An arginine on a β-strand stands out in this site on the antibiotic biosynthesis monooxygenase of Trinickia symbiotica. With a nearby lysine, it offers positive charge beside a helical surface of acidic and hydrophobic residues. Our binder is an antibody Fv. Every structure and outcome here is computed rather than measured.

Target sequence: MNNSLLNYTVLVEFRIKPEGLAKFESLAAEAAQVSVANEPGCQRYDILHDRNDPCRVLLYEIYADEEAFNAHLDASHTKSFLAAIKDLVESQKKGQRLVRIGANGKDV

Starting binder: VH: EVQLVESGGGVVQPGRSLRLSCAASEFTFSGYRMHWVRQAPGKGLEWVALIYHDGSKKYYADSVKGRFTISRDNSKNTLYLQMNSLRAEDTAVYYCARDLGPEPYGNITIAVWGQGTTVTVSS VL: EIVMTQSPAFMSATPGDKVNISCKASQDVYFLVNWYQQKPGEAAIFIIQETDDLLPGISPRFSGSGYGTDFTLTINNIESEDAAYYFCLQKFKKPWTFGGGTKVEIK

Computed backbone of the complex, before any changes:
Amino acid sequence: MNNSLLNYTVLVEFRIKPEGLAKFESLAAEAAQVSVANEPGCQRYDILHDRNDPCRVLLYEIYADEEAFNAHLDASHTKSFLAAIKDLVESQKKGQRLVRIGANGKDV
Amino acid sequence: EVQLVESGGGVVQPGRSLRLSCAASEFTFSGYRMHWVRQAPGKGLEWVALIYHDGSKKYYADSVKGRFTISRDNSKNTLYLQMNSLRAEDTAVYYCARDLGPEPYGNITIAVWGQGTTVTVSS
Amino acid sequence: EIVMTQSPAFMSATPGDKVNISCKASQDVYFLVNWYQQKPGEAAIFIIQETDDLLPGISPRFSGSGYGTDFTLTINNIESEDAAYYFCLQKFKKPWTFGGGTKVEIK
Repeated sequence: MNNSLLNYTVLVEFRIKPEGLAKFESLAAEAAQVSVANEPGCQRYDILHDRNDPCRVLLYEIYADEEAFNAHLDASHTKSFLAAIKDLVESQKKGQRLVRIGANGKDV
Repeated sequence: EVQLVESGGGVVQPGRSLRLSCAASEFTFSGYRMHWVRQAPGKGLEWVALIYHDGSKKYYADSVKGRFTISRDNSKNTLYLQMNSLRAEDTAVYYCARDLGPEPYGNITIAVWGQGTTVTVSS
Repeated sequence: EIVMTQSPAFMSATPGDKVNISCKASQDVYFLVNWYQQKPGEAAIFIIQETDDLLPGISPRFSGSGYGTDFTLTINNIESEDAAYYFCLQKFKKPWTFGGGTKVEIK
């Protein structure tokens, strides 16, 4: 197993209220930027919409390890984000924690 | 079926040392993080120590740091706890425990437990 | 160190009851609470991972809920085989700490 590919990956799903979608996207973009910029252990933070249901939003996050993810949970910008979106979401489930065992892509 | 069998418990005086062993079988021992957990008589559970699959990282509860050493011998499928400068408050049943899944696939967990070995520290 | 406070310390239940066991953290532990069952004279069994993820082979009568500082283990339709001690554990910050336990007896 290539250890450079073994990351602590998190996939979070939200169902967003239609009237809150634009605000959620703005808040998520800020959370993503701050997380990547300010957390040494946050390696990736993507925001994805279901093409068939824009109110179904996925966050795809990569952390160096479990401790880095715990640090992300405890970060002030994460707490602020979660507080700010509380009234915008219809539902949220605990994120799936995954190991990334392969990563292939082309740079653009 | 996964088996974890602790041994090396006994009755000792304060200030003395003991070494606990945990023999592992029916799984690939060298792939798993391992823990020690203890339970004082009539009391709750206390996490004691963690060791990574290859021994590269070790962590201890504050109550035992500097006195206890966790170690492993992957060629013998055995986990150890060296307990020095024992105190009356170290009296407990000591359990070894394994993570739910092997490196790199699982979270750090205290998942599969042995039956325990009893350590009594009294004068 | 994070203190986990369980309540009640002891309870008696009748078969078929719904039982709730509370676990409160002295500070935010997010969703990082595990639950264990320990029957007399036996090793503990891992029953719920990270608040609400039921482990394979554990009866669906068990469930968990909570976030932050307040957590609950629920046993629906309790059976005589459920008599045991139940412990919560926070794994957010080392040293990881267990609750004091709840002894459940079945009449």

H: and L: mark the binder's heavy and light chains, each numbered sequentially, and unprefixed residues belong to the target. Each design modifies the baseline, the best binder so far.

Problem: Suppose we introduce H:G55S, H:N107D and L:Y30A. What happens to binding?

Solution: Probably little. In CDR-H3, H:Asp107 keeps the asparagine's hydrogen bond to Tyr8 but sits near the like-charged Glu66. In CDR-L1, alanine retains the tyrosine's contact with Leu73 and gives up its hydrogen bonds to Asp74 and Lys79, while L:Asp28 now meets Lys79. H:Ser55, like the glycine, makes no lasting contact.

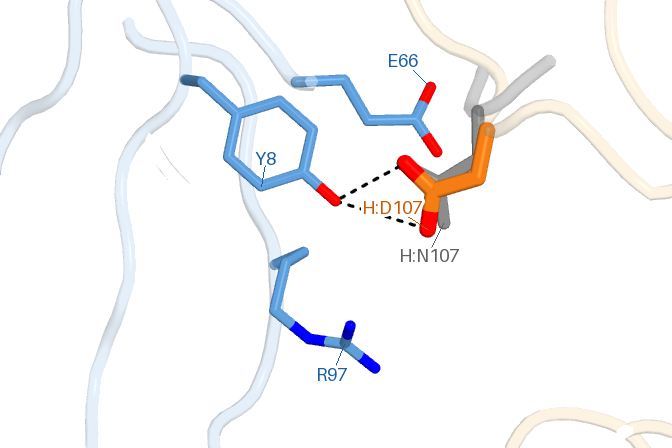
H:N107D near Tyr8, Glu66 and Arg97, with the old side chain gray, the new one orange and target residues blue. Here and below, any dashes link polar atoms that lie close in one sampled model; the text follows the consensus of the predictions, so the two can differ.

Problem: Could H:P104A weaken the interaction?

Solution: Unlikely; it should stay similar. This CDR-H3 proline rests on Leu6 and Val99, which alanine only grazes, suggesting that this packing contributes little.

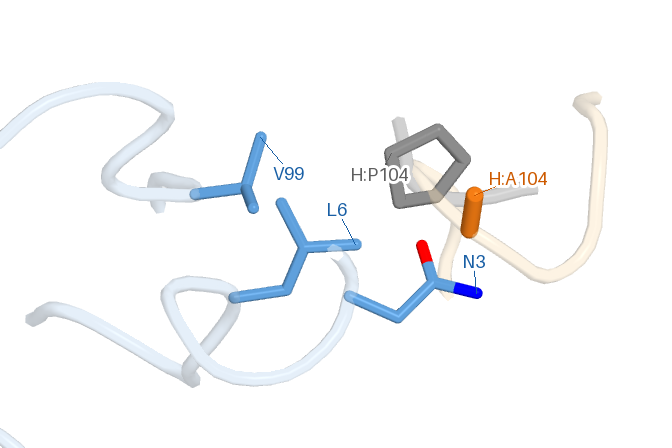
H:P104A beside Leu6 and Val99.

Problem: Do H:N107L, L:Y30I and L:D53Q improve or worsen binding?

Solution: They are predicted to worsen it greatly. The new side chains cannot reproduce the hydrogen bonds to Tyr8, Asp74 and Lys79, or the CDR-L2 aspartate's salt bridge to Lys94. The complex cannot be modelled reliably, so the cause remains unclear.

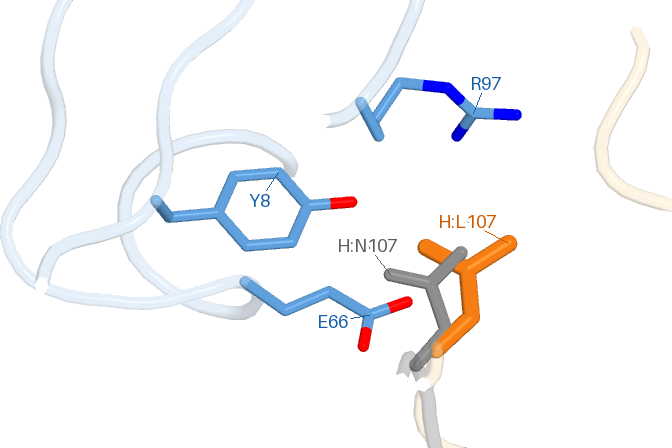
H:N107L with Tyr8, Glu66 and Arg97.

Problem: What if we combine H:N107D, H:I108T and L:Y30A?

Solution: Binding likely improves, and all three carry forward as the new baseline. Isoleucine holds Glu66 through its backbone, and threonine adds a side-chain hydrogen bond, as suits a hydroxyl beside a carboxylate. H:Asp107 and L:Ala30 behave as before, and L:Lys93 gains a salt bridge to Asp74. No replacement alone can claim the gain.

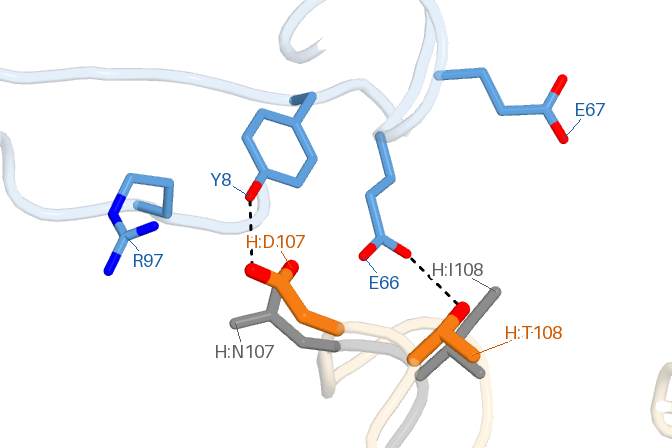
H:N107D and H:I108T near Tyr8, Glu66 and Glu67.

Problem: Could L:F31D, L:E50W and L:F92Y weaken the interaction?

Solution: Yes, likely by a lot. In CDR-L1, L:Asp31 trades the phenylalanine's packing on Phe69, Leu73, Lys94 and Arg97 for a salt bridge to Arg97. In CDR-L2, L:Trp50 lies against that arginine but loses the glutamate's charge pairing. In CDR-L3, L:Tyr92 hydrogen-bonds to Asp74 and leaves Leu73. Lost hydrophobic cover may be part of the cost.

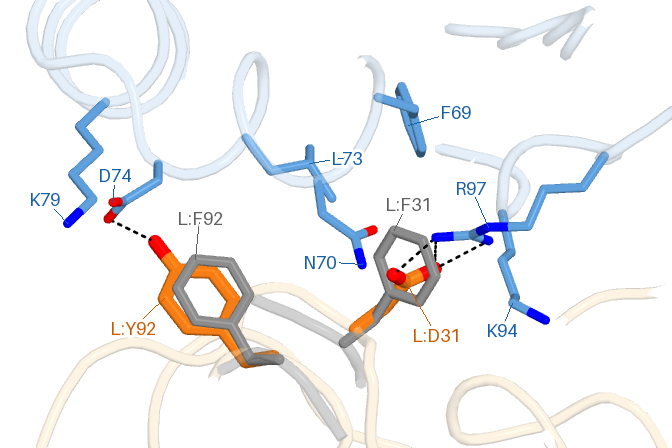
L:F31D and L:F92Y around Phe69, Leu73, Asp74 and Arg97.

Problem: Does L:F92L help or hurt?

Solution: It is predicted to help, and joins the baseline. Leucine keeps the phenylalanine's contacts with Leu73 and Asp74, and adds packing and a backbone hydrogen bond to Asn70. L:Lys91 also bonds to Asn70, and L:Leu32 reaches Leu73. The smaller hydrophobic side chain seems to let the loop settle against the helix.

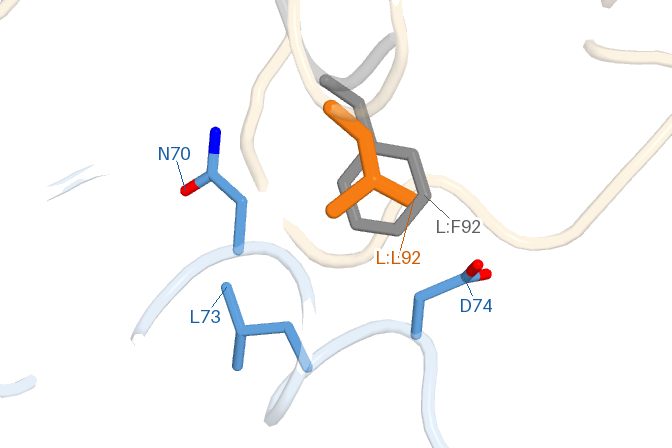
L:F92L against Asn70, Leu73 and Asp74.

Problem: Suppose we make H:Y52F, H:D107N and H:T108V. How does binding respond?

Solution: It probably changes little. H:Phe52 loses a glancing contact with Glu67, and H:Asn107 keeps the Tyr8 bond without the negative charge. Valine, shaped like threonine, retains the backbone bond to Glu66, so the hydroxyl appears dispensable in this combination.

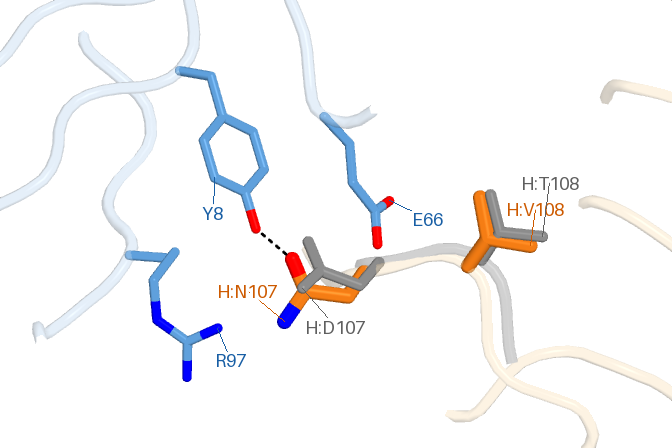
H:D107N and H:T108V near Tyr8 and Glu66.

Problem: Could H:D107F, H:T108Y and L:L92Q weaken binding?

Solution: Yes, they likely do. H:Phe107 lies against Tyr8 without the aspartate's hydrogen bond, and H:Tyr108 moves its side-chain bond from Glu66 to Glu67. Polar L:Gln92 keeps Asp74 but loses Asn70 and Leu73. Any of these could contribute.

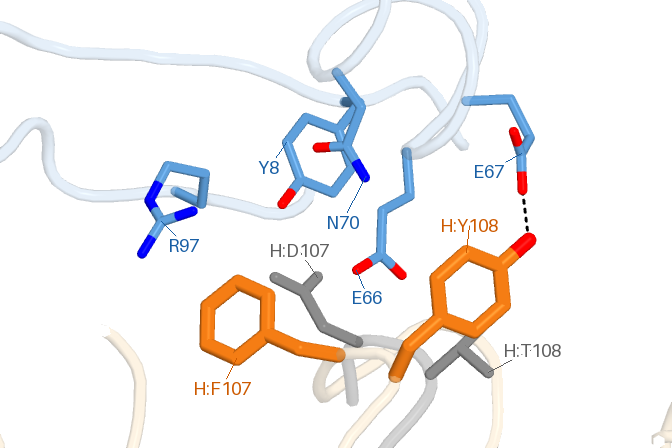
H:D107F and H:T108Y among Tyr8, Glu66, Glu67 and Arg97.

Problem: Does H:G55S alone improve or worsen binding?

Solution: Neither; it looks neutral in the model. This CDR-H2 position has no persistent target contact as either glycine or serine.

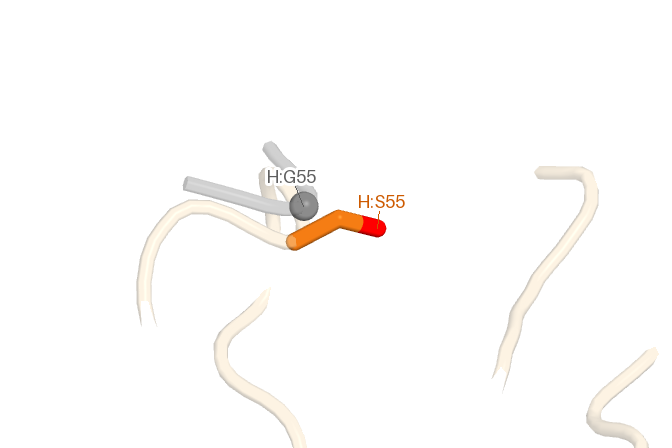
H:G55S, with no target residue close enough to draw.

Problem: What would H:Y105W do to binding?

Solution: Probably very little. The CDR-H3 tyrosine brushes Met1 and Val99, while the larger tryptophan packs against Val99 and Ile101. That extra contact brings no clear predicted benefit.

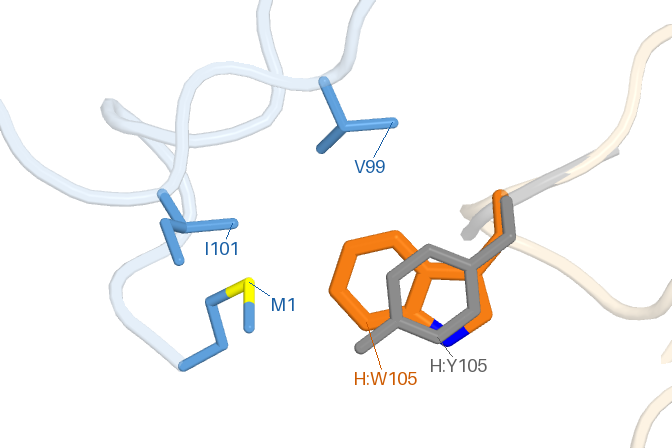
H:Y105W with Met1, Val99 and Ile101.

Problem: Could H:T108N, L:E50Y and L:D52Q weaken the interaction?

Solution: Yes, a large loss is predicted. H:Asn108 gives up threonine's hydrogen bonds to Glu66. L:Tyr50 merely leans on Arg97, losing the salt bridge and the backbone bond to Lys94, and L:Gln52 loses the aspartate's bridge to Lys94. L:Asp53 picks up Arg97, but apparently cannot make up for the disruption.

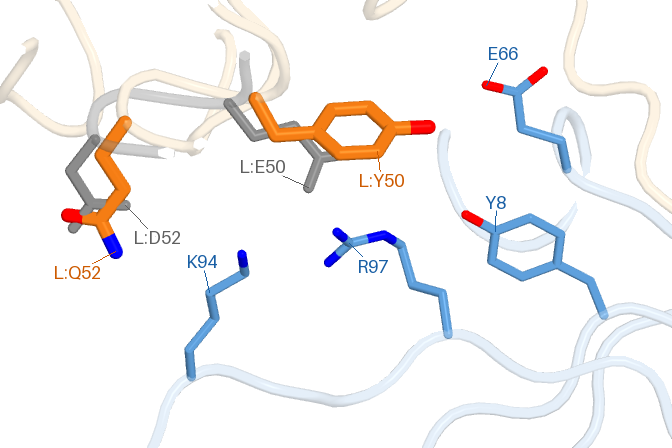
L:E50Y and L:D52Q facing Lys94 and Arg97.

Problem: Is L:F31E better or worse for binding?

Solution: Much worse, by prediction. Glutamate still touches Lys94 and Arg97 and even forms a salt bridge to the arginine, but it loses Leu73, as does L:Leu92. Like the earlier aspartate, it suggests that charge pairing cannot replace a hydrophobic ring here.

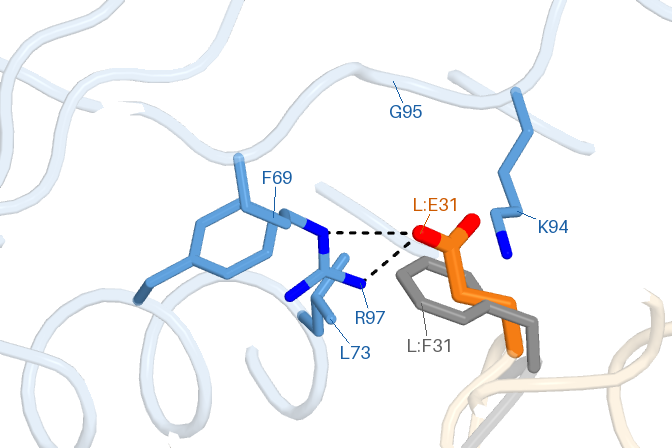
L:F31E among Phe69, Leu73, Lys94 and Arg97.

Problem: Suppose we try H:Y105M. What happens?

Solution: Binding probably stays about the same. Methionine only skims Val99, much as tyrosine does, and a new salt bridge from H:Lys57 to Glu67 brings no evident gain.

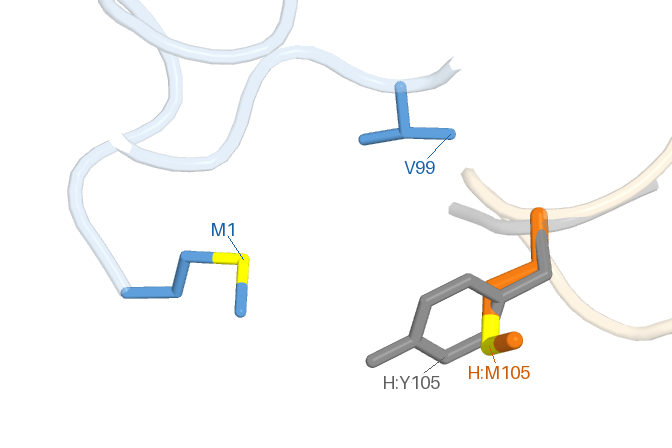
H:Y105M near Met1 and Val99.

Problem: Could H:D107H, H:T108R and L:D53Q weaken binding?

Solution: Yes, that is the expectation. Histidine preserves the Tyr8 bond, and arginine trades threonine's side-chain bond to Glu66 for a salt bridge to Glu67. Meanwhile H:Tyr59 loses its hydrogen bond to Glu67, and L:Gln53 forfeits the bridge to Lys94. Added bulk or lost charge could be responsible.

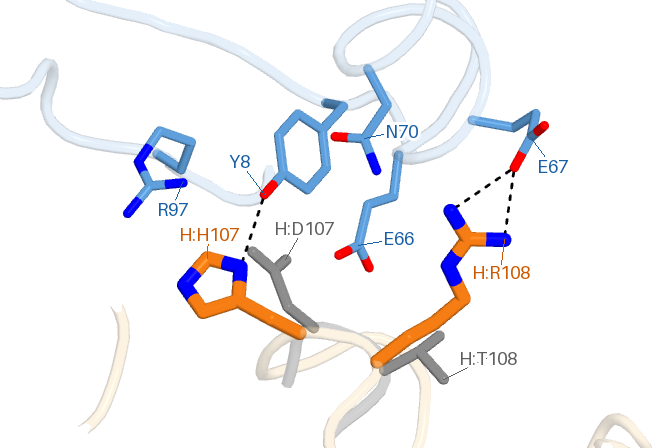
H:D107H and H:T108R with Tyr8, Glu66, Glu67 and Arg97.

Problem: Does H:D107N by itself help or hurt?

Solution: Neither, the prediction says. Asparagine keeps the Tyr8 bond and removes the like charge beside Glu66, so that repulsion seems to cost little.

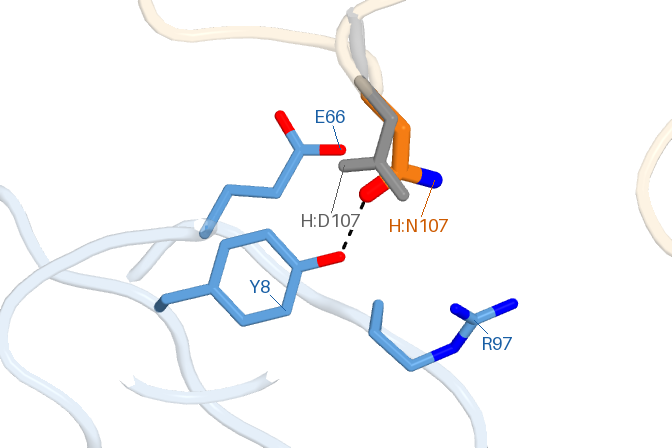
H:D107N beside Tyr8 and Glu66.

Problem: What happens if we introduce H:D107P?

Solution: Probably little again. Proline loses the Tyr8 hydrogen bond and hardly reaches Tyr8 or Glu66, suggesting that even this bond is optional.

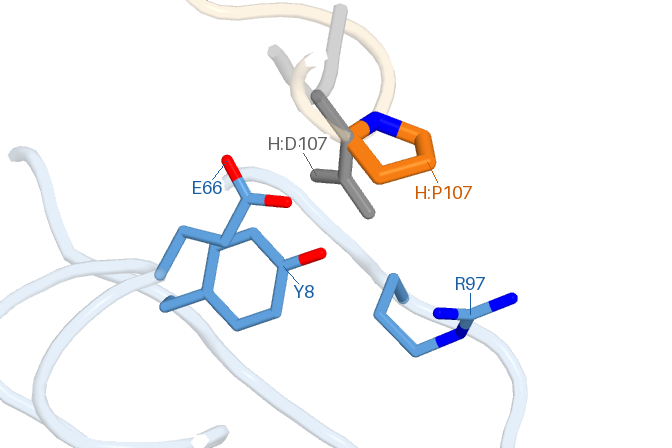
H:D107P near Tyr8, Glu66 and Arg97.

The best design carries H:N107D, H:I108T, L:Y30A and L:F92L. It has a confidently modelled interface and is predicted to bind far better than the starting antibody.

Final binder: VH: EVQLVESGGGVVQPGRSLRLSCAASEFTFSGYRMHWVRQAPGKGLEWVALIYHDGSKKYYADSVKGRFTISRDNSKNTLYLQMNSLRAEDTAVYYCARDLGPEPYGDTTIAVWGQGTTVTVSS VL: EIVMTQSPAFMSATPGDKVNISCKASQDVAFLVNWYQQKPGEAAIFIIQETDDLLPGISPRFSGSGYGTDFTLTINNIESEDAAYYFCLQKLKKPWTFGGGTKVEIK

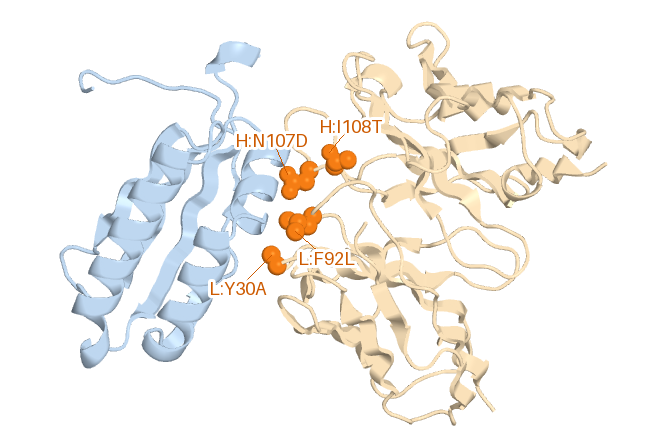
The final complex, with the target pale blue, the binder pale orange and side chains that differ from the start as orange spheres.

The predictions favor hydrophobic cover over Leu73, with phenylalanine at L:31 and leucine at L:92, where the backbone also bonds to Asn70. These positions have the clearest evidence, from single replacements. Avoid an acid at L:31, however tempting Arg97 looks.

They also favor keeping L:Glu50, L:Asp52 and L:Asp53 opposite Arg97 and Lys94, and a compact threonine or valine at H:108 against Glu66, although those positions change only in combinations. L:Lys91, L:Lys93 and L:Lys94, never varied, complement the target's Glu66, Asp74 and Glu67.

H:107 accepts aspartate, asparagine or proline, while larger residues there appear only in designs predicted to be weaker. H:55, H:104 and H:105 tolerate the replacements tried, with no predicted gain.